Designing a nanobody against the flagellar brake protein YcgR

The target was YcgR from Marinobacter, a flagellar brake protein that binds c-di-GMP; the sequence used may represent just one domain. The site combined hydrophobic strand residues with neighbouring loops and the N-terminus. All structures and outcomes here were computed, and none was measured.

Target sequence: MQVNAGIQITDSSGETFTGTCIDLSATGMQLLVDRPMEVGATLSTRMDSADAQVAALETECEVMRCQQQDDGYLLGVNITRLAQ

Starting nanobody sequence: QVQLVETGGGLVQAGGSLRLSCAASGSTFVVIEMGWFRQAPGKEREFVATINWFNNNTYYADSVKGRFTISRDNGKNMVYLQMHSLKPEDTAIYYCAADLIVAGEPPTPDPYWGQGTQVTVSS

Here is the predicted structure of the unmutated complex.
């Protein structure tokens, strides 16, 4: 399901940056980001809903692919669990 | 774990209206998407409508566009299917489906399914 929404990403070093969640499912996301990430890297995400009544989606993820594009990097990530 | 329960099915004359409801309850979970599928006797289950939980985008099968409206309850894990201008070919068991992530469990690509509710449209 395409969502095209802003998403906060935190890498394993603790650095937080913003990307775009292009596509979302229960098992994964496609993320457009401004930096490359290695396959196998772990990251945490937080994505707010457009509806304030819907809780933010907070996940732990693993990078499965990283493809350079003209305006950034397209990441395919697996969601490994909901974050605490 | 998580259960989906449909309500609102029944018998209605052609041209009539019906509103289905589905509630997701149980363990702690986050809904990604909820929707409706239907299955007529001797046929494969087919997609009817879906709604995304984060941007409210909706999608419909061509056979129901303009007649059915999917919606959800803000702040609750409930989805509705408002059906108008019903036809005999809409007769089926309607199943609620959810793509969701349960806290403490590995995510799965398989949706959660309700037990279904019968909709019968008489000519």
């Amino acid at each position: 399901m395409q969502v095209n929404a802003g998403i906060q990403i935190t890498d394993s070093s603790g650095e937080t940056f913003t990307g775009t969640c292009i596509d979302l499912s229960a098992t994964g996301m496609q993320l457009l980001v401004d930096r490359p990430m290695e396959v196998g890297a772990t990251l945490s995400t937080r994505m707010d809903s457009a509806d304030a009544q819907v809780a933010a989606l907070e996940t732990e993820c693993e990078v499965m692919r990283c493809q350079q594009q003209d305006d950034g990097y397209l990441l395919g990530v697996n969601i490994t669990r909901l974050a605490q | 774990q998580v259960q989906l329960v449909e309500t609102g099915g029944g018998l209605v004359q052609a041209g009539g209206s019906l509103r289905l409801s589905c509630a997701a309850s149980g363990s702690t979970f986050v809904v990604i998407e909820m929707g409706w599928f239907r299955q007529a006797p001797g046929k494969e289950r087919e997609f009817v409508a879906t709604i995304n939980w984060f941007n409210n985008n909706t999608y419909y099968a061509d056979s129901v566009k303009g007649r059915f409206t999917i919606s959800r309850d803000n702040g609750k894990n409930m989805v509705y299917l408002q059906m108008h201008s019903l036809k005999p070919e809409d007769t089926a068991i309607y199943y609620c489906a959810a793509d969701l992530i349960v806290a403490g469990e590995p995510p799965t690509p398989d949706p959660y399914w309700g037990q279904g509710t019968q909709v019968t449209v008489s000519s």

Numbering is sequential along each chain, with no antibody scheme applied. At the start, the binder's CDR1 lay against target L24, S25, A26, L57 and L82. CDR2 reached the target's N-terminus and the stretch from M47 to V54, while CDR3 covered target A26, T27 and I79 to L82. Framework R72 formed a salt bridge with target D51. Every replacement below was made in the binder, and each candidate was compared with the working design, the best one up to that point.

The first candidate was I32N+A103V. In CDR1, I32 had packed against target L24, S25, A26 and L57, while A103 in CDR3 only grazed target L82. The pair was predicted to bind far worse, with no reliable placement on the target. A polar amide between two leucines was a plausible cause, though the replacements were not tested separately.

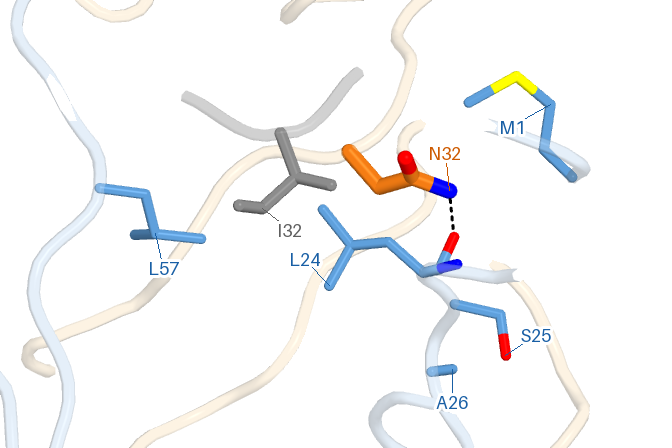
Binder I32N near target L24, S25, A26 and L57, with the old side chain gray, the new one orange and target residues blue. Each close-up shows one of several predicted models, with close polar atoms joined by dashes; some don't hold up in repeat predictions, and the text doesn't count them.

N57S+Y59R+V102A altered the margins: N57 had brushed target Q2, Y59 had no steady partner, and V102 just reached target L82. It scored about level with the working design and was not kept. S57 now brushed target M1, R59 found no partner, and A102 stayed near L82, suggesting that these side chains contributed little in this arrangement.

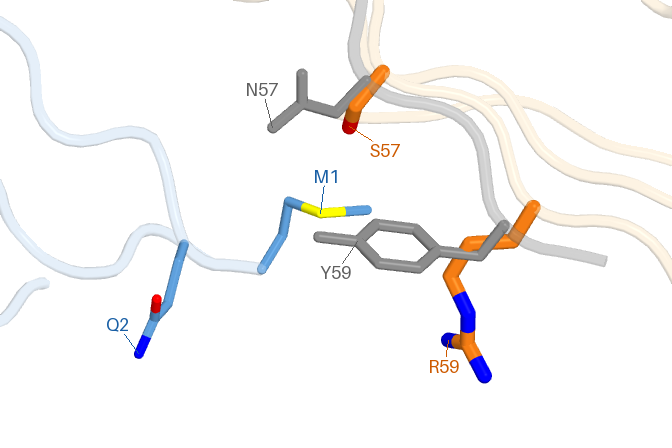
Binder N57S+Y59R beside target M1 and Q2.

In N52Q+P107Q, the original N52 of CDR2 had rested on target M1, and P107 of CDR3 on target T27, I79, T80 and R81. This candidate was greatly inferior by the score, and its position was uncertain. Proline supplies both a compact nonpolar surface and a restrained backbone, and glutamine may have given up both.

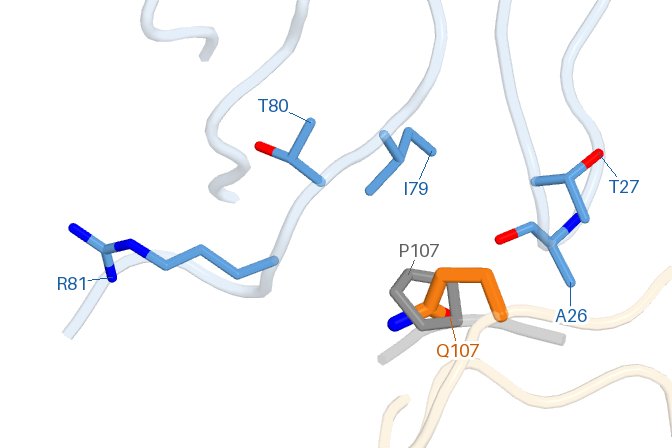
Binder P107Q with target A26, T27, I79, T80 and R81.

Next came L100V+I101L in CDR3. L100 had hardly met target A26, whereas I101 sat against target A26, I79 and L82. Predicted binding was essentially unchanged, so the starting design stayed. L101 retained all three partners, although binder D99 lost its packing and hydrogen bond with target A26. The patch apparently accepted either branching pattern in an aliphatic side chain of this size.

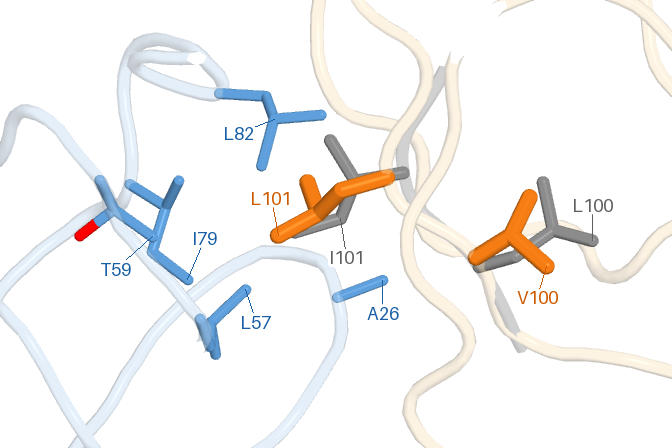
Binder L100V+I101L near target A26, L57, I79 and L82.

I32L+E33H+P107F involved I32 on the patch around target L24, E33 on target M1, and P107 on target T27 and I79 to R81. Together they were expected to hurt severely, and no trustworthy complex emerged. Phenylalanine may have been too bulky for the proline's place, or leucine the wrong shape at 32.

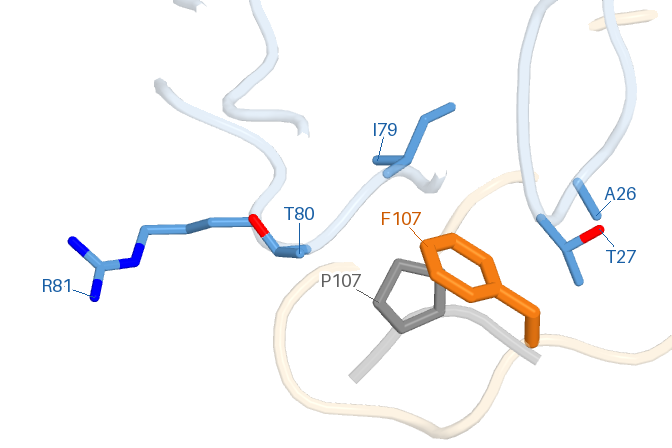
Binder P107F with target A26, T27, I79, T80 and R81.

Before V30S+N52F+N55S, V30 had touched target L57 and L82, N52 lay on target M1, and N55 hydrogen-bonded to the backbone of target Q2. The candidate scored above the start and became the working design. S30 kept only L82, F52 stayed on M1, and S55 met target V3. Binder F54 gained contact with target V54 but lost its backbone hydrogen bonds to target S49 and A50, while W53 formed one to S49. An aromatic ring plausibly suited the nonpolar side chains of the N-terminus, but the gain belonged to the trio.

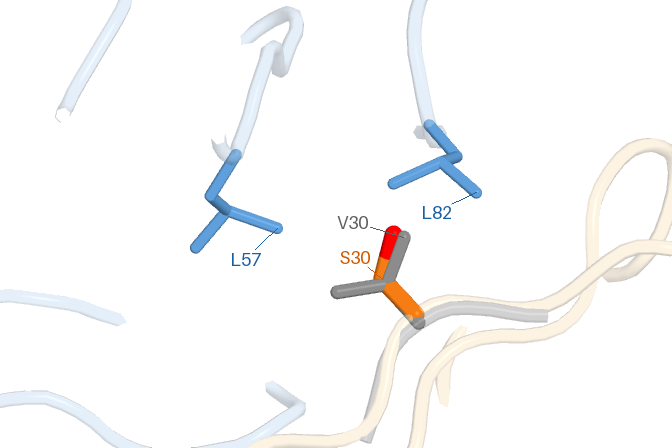
Binder V30S beside target L57 and L82.

S30E+I32T changed two CDR1 residues, the serine on target L82 and the isoleucine spanning target L24 to A26 and L57. It scored far below the working design and could not be placed with confidence. Introducing a charge and a hydroxyl beside leucines probably weakened a largely hydrophobic contact.

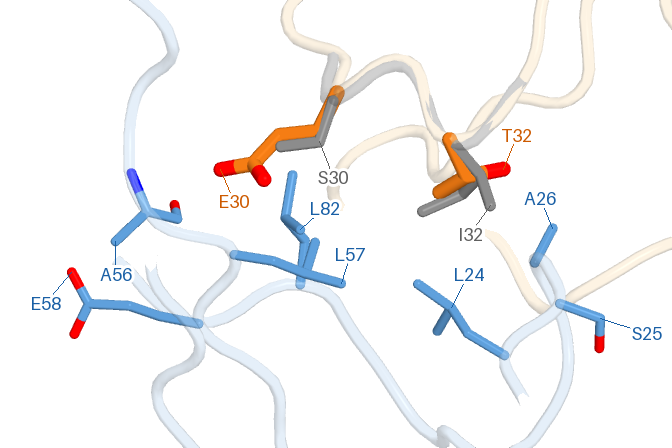
Binder S30E+I32T, overlaid on the earlier design's pose, near target L24, A26, L57 and L82.

In F54V+T108E, F54 of CDR2 had covered target L24, M47, S49, V54, A56 and L57, while T108 skimmed target A26 and T27. The pair was predicted to bind better and was carried forward. Binder V54 packed on target M47, D48, S49 and L57, and took over from W53 the backbone hydrogen bond to S49. E108 remained peripheral. Binder T50 now reached target M1, F52 reached target V3, and N57 hydrogen-bonded to the V3 backbone. The smaller side chain may have let CDR2 settle more closely along the N-terminus.

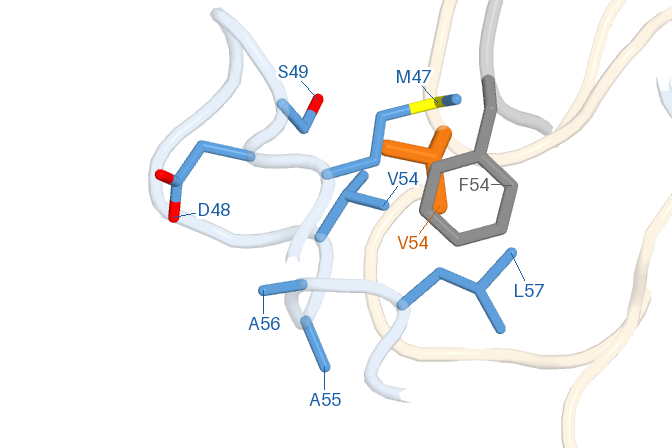
Binder F54V among target M47, D48, S49, V54 and L57.

The next candidate was S30G+Y59V. S30 touched target L82, and Y59 by now packed on target M1 and hydrogen-bonded to the backbone of target Q2. A large drop in the score followed, with no dependable pose. Valine lacks tyrosine's reach and hydroxyl, which may have mattered now that position 59 had partners; glycine could also have loosened CDR1.

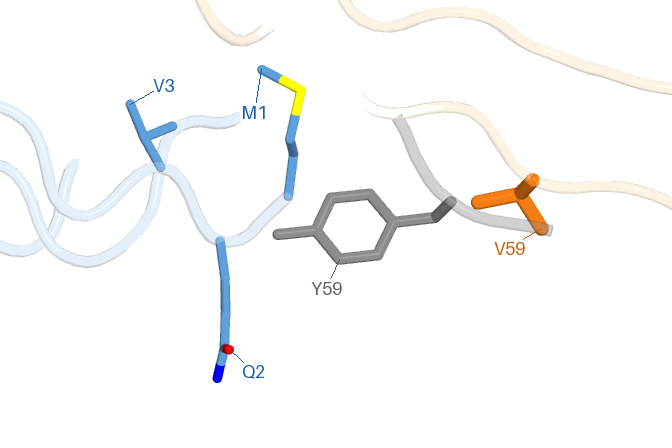
Binder Y59V near target M1, Q2 and V3.

S30Q+L100E replaced the serine on target L82 and the leucine at the edge of target A26. Predicted binding was much worse, and the placement was unresolved. Glutamine may have crowded position 30, or glutamate may have disturbed CDR3, but the slight original contacts offered little explanation.

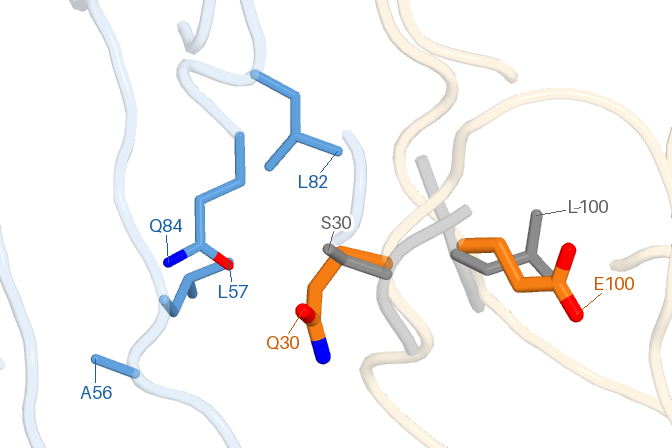
Binder S30Q+L100E with target A56, L57, L82 and Q84.

S30V+F52G+I101T affected all three loops: S30 on target L82, F52 on target V3 and L24, and I101 on target A26, I79 and L82. It was far inferior by the score and yielded no convincing complex. Removing the ring at 52 and making 101 smaller and more polar probably stripped nonpolar surface from two parts of the interface.

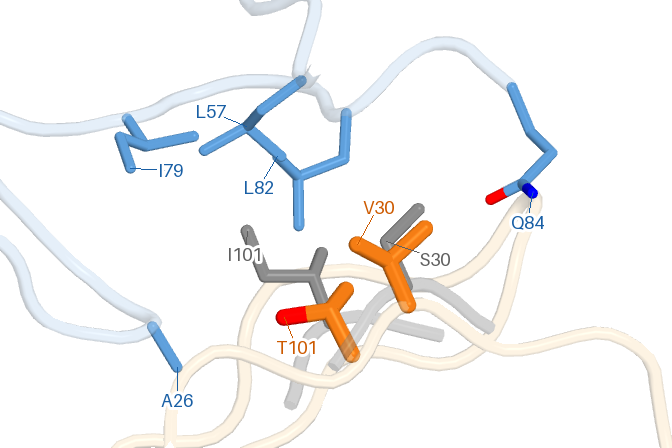
Binder S30V+I101T near target A26, L57, I79 and L82.

For T50K+N57D+I101V, the old contacts were T50 with target M1, N57 with the backbone of target V3, and I101 with target A26, I79 and L82. These replacements were expected to hurt greatly, leaving the pose in doubt. Two new charges faced the N-terminal segment, aspartate could not donate a hydrogen bond as asparagine can, and valine shortened the reach at 101. Any of these could have contributed.

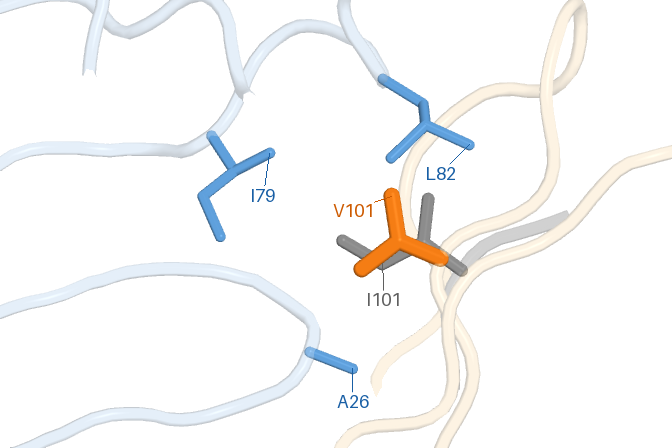
Binder I101V beside target A26, I79 and L82.

F52M+I101Y+P107M exchanged F52, on target V3 and L24, along with the CDR3 pair I101 and P107, which flanked target I79. The candidate scored well below the working design, without a credible pose. All three new side chains could make nonpolar contacts, so shape seemed a likelier problem than polarity.

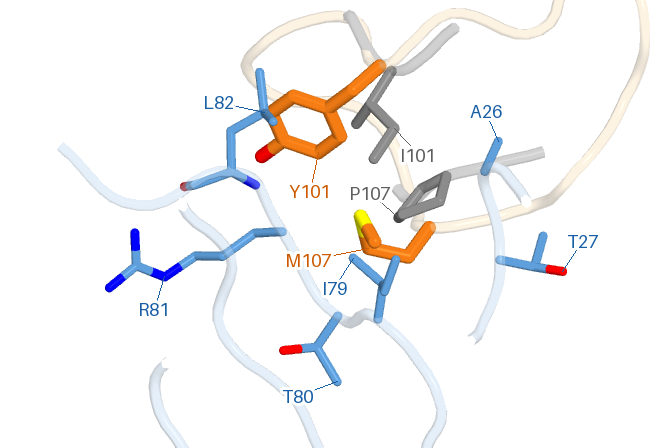
Binder I101Y+P107M, overlaid on the earlier design's pose, near target A26, T27 and I79 to L82.

In S30V+W53Y, the serine had lain on target L82, and the tryptophan had only skirted target V54. The pair was predicted to bind much worse. V30 still touched L82, and Y53 made a backbone hydrogen bond to target S49. However, binder V54 stopped packing on S49, despite a new backbone bond to target A50, and T50 and N57 lost their N-terminal contacts. A shift of CDR2 may have been responsible, since valine at 30 had been compatible with the starting interface.

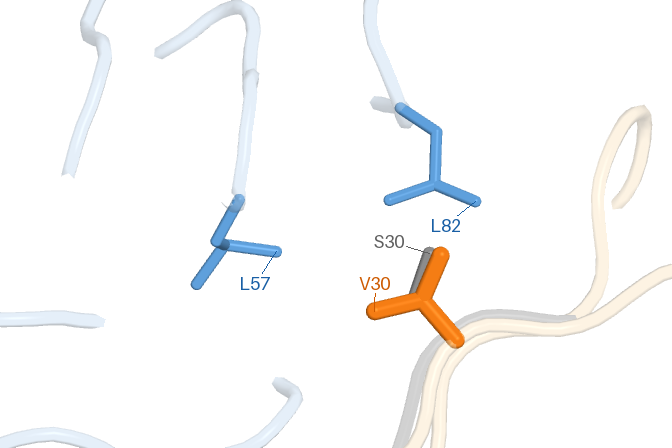
Binder S30V with target L57 and L82.

V54I+L100N altered the valine lodged among target M47, D48, S49 and L57, and the leucine grazing target A26. It was heavily inferior by the score, with no reliable placement. Simple crowding at 54 was a doubtful explanation, because the larger phenylalanine had once fitted there. Isoleucine's shape might have mattered, as might a polar residue at 100.

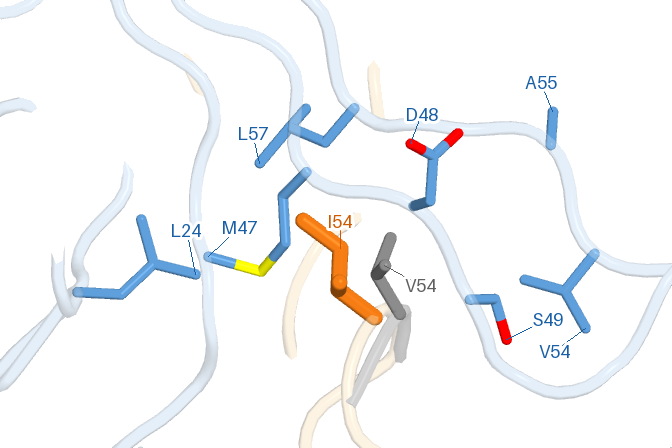
Binder V54I, overlaid on the earlier design's pose, among target M47, D48, S49 and L57.

V102I+P109V changed CDR3, where V102 made marginal contact with target L82 and P109 rested on target T27. This candidate was superior by the score and became the working design. I102 and V109 touched those same partners only lightly. Framework N74 gained packing on target V54, while binder N57 lost its hydrogen bond to target V3. These contacts did not readily explain the gain.

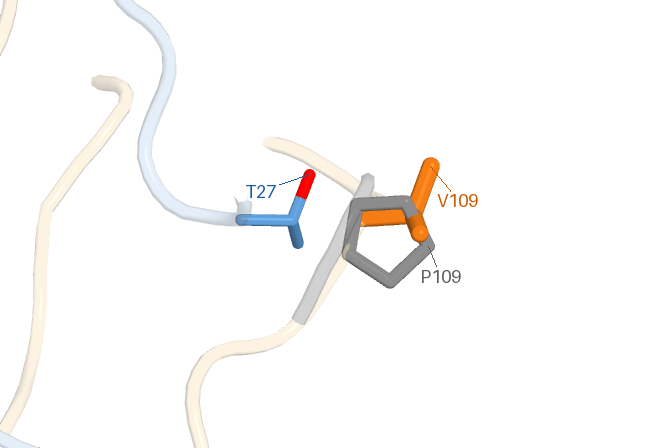
Binder P109V next to target T27.

S30N+I101R replaced two neighbours of target L82, of which I101 also covered target A26 and I79. The combination was expected to hurt badly, and the nanobody found no well-defined position. A long, charged arginine was probably a poor match for that hydrophobic patch.

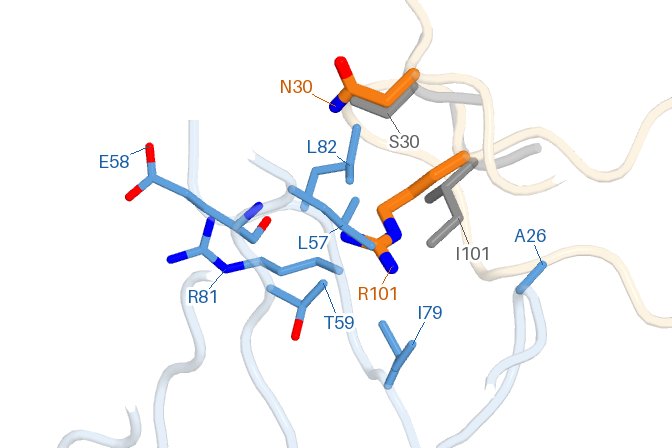
Binder S30N+I101R, overlaid on the earlier design's pose, near target A26, L57, I79 and L82.

F52N+S55N+V109L restored two starting asparagines and lengthened residue 109. F52 had packed on target M1 and V3, S55 had brushed target V3 and A5, and V109 had grazed target T27. The candidate scored far below the working design. N52 retained only M1, N55 hydrogen-bonded to the V3 backbone, and L109 packed on T27. Binder V54 lost its packing on target S49 and L57, and T50 left target M1, although E33 and W53 gained contacts. This suggested that F52 and S55 had helped to seat CDR2.

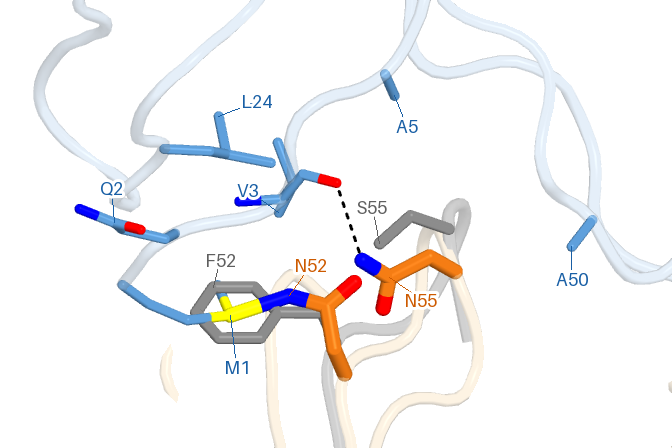
Binder F52N+S55N near target M1, Q2, V3, A5 and L24.

In D99M+I101M+E108S, D99 had packed on target A26 and hydrogen-bonded to its backbone, I101 had covered target A26, I79 and L82, and E108 lay at the rim. Binding was predicted to be much worse, with no dependable pose. Methionine could not reproduce the aspartate's bond, but losing that bond had been tolerated earlier, so the two flexible methionines may also have fitted poorly.

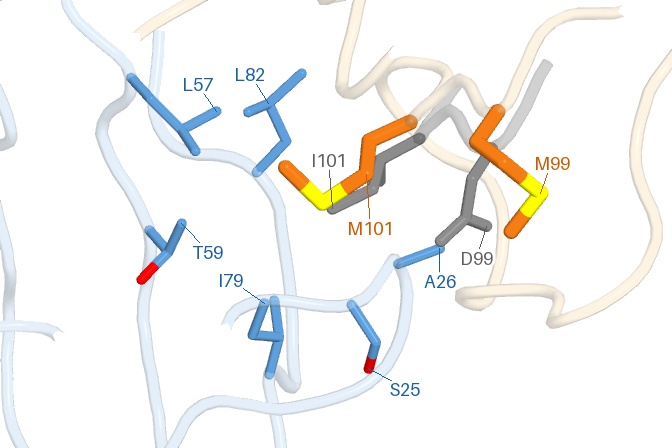
Binder D99M+I101M near target S25, A26, I79 and L82.

The best design overall carried V30S+N52F+F54V+N55S+V102I+T108E+P109V. It was predicted to bind far better than the start, and its modelled interface was confident.

Final nanobody sequence: QVQLVETGGGLVQAGGSLRLSCAASGSTFSVIEMGWFRQAPGKEREFVATIFWVSNNTYYADSVKGRFTISRDNGKNMVYLQMHSLKPEDTAIYYCAADLIIAGEPPEVDPYWGQGTQVTVSS

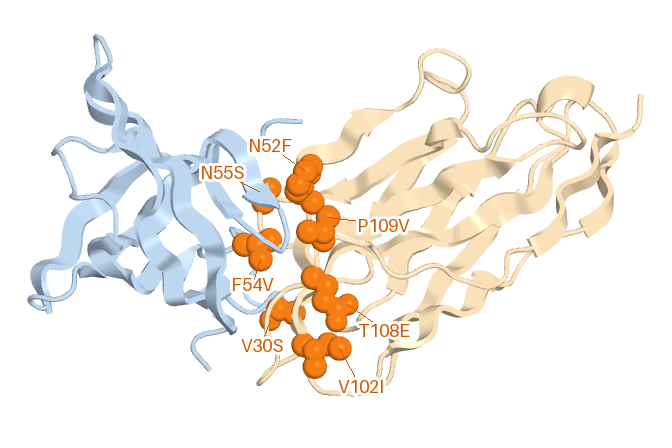
The final complex, with the target pale blue, the binder pale orange and side chains differing from the start shown as orange spheres.

The predictions favored aliphatic side chains on the target's hydrophobic strands: isoleucine at binder 32 against target L24 and L57, and isoleucine or leucine at 101 against target A26, I79 and L82. Beside these they favored serine at 30, aspartate at 99 for the target A26 backbone, and proline at 107 over target T27, I79 and T80. In CDR2, they favored valine at 54 against target M47 to S49 and L57, with T50, F52, N57 and Y59 along the N-terminus. Framework R72 and N74 supplied polar partners for target D51.

Although replacements were always tested in groups, the computed pattern argued against polar residues at 32, 100 and 101, shorter or bulkier ones at 101, new charges at 50 and 57, and giving up P107 or the ring at 52.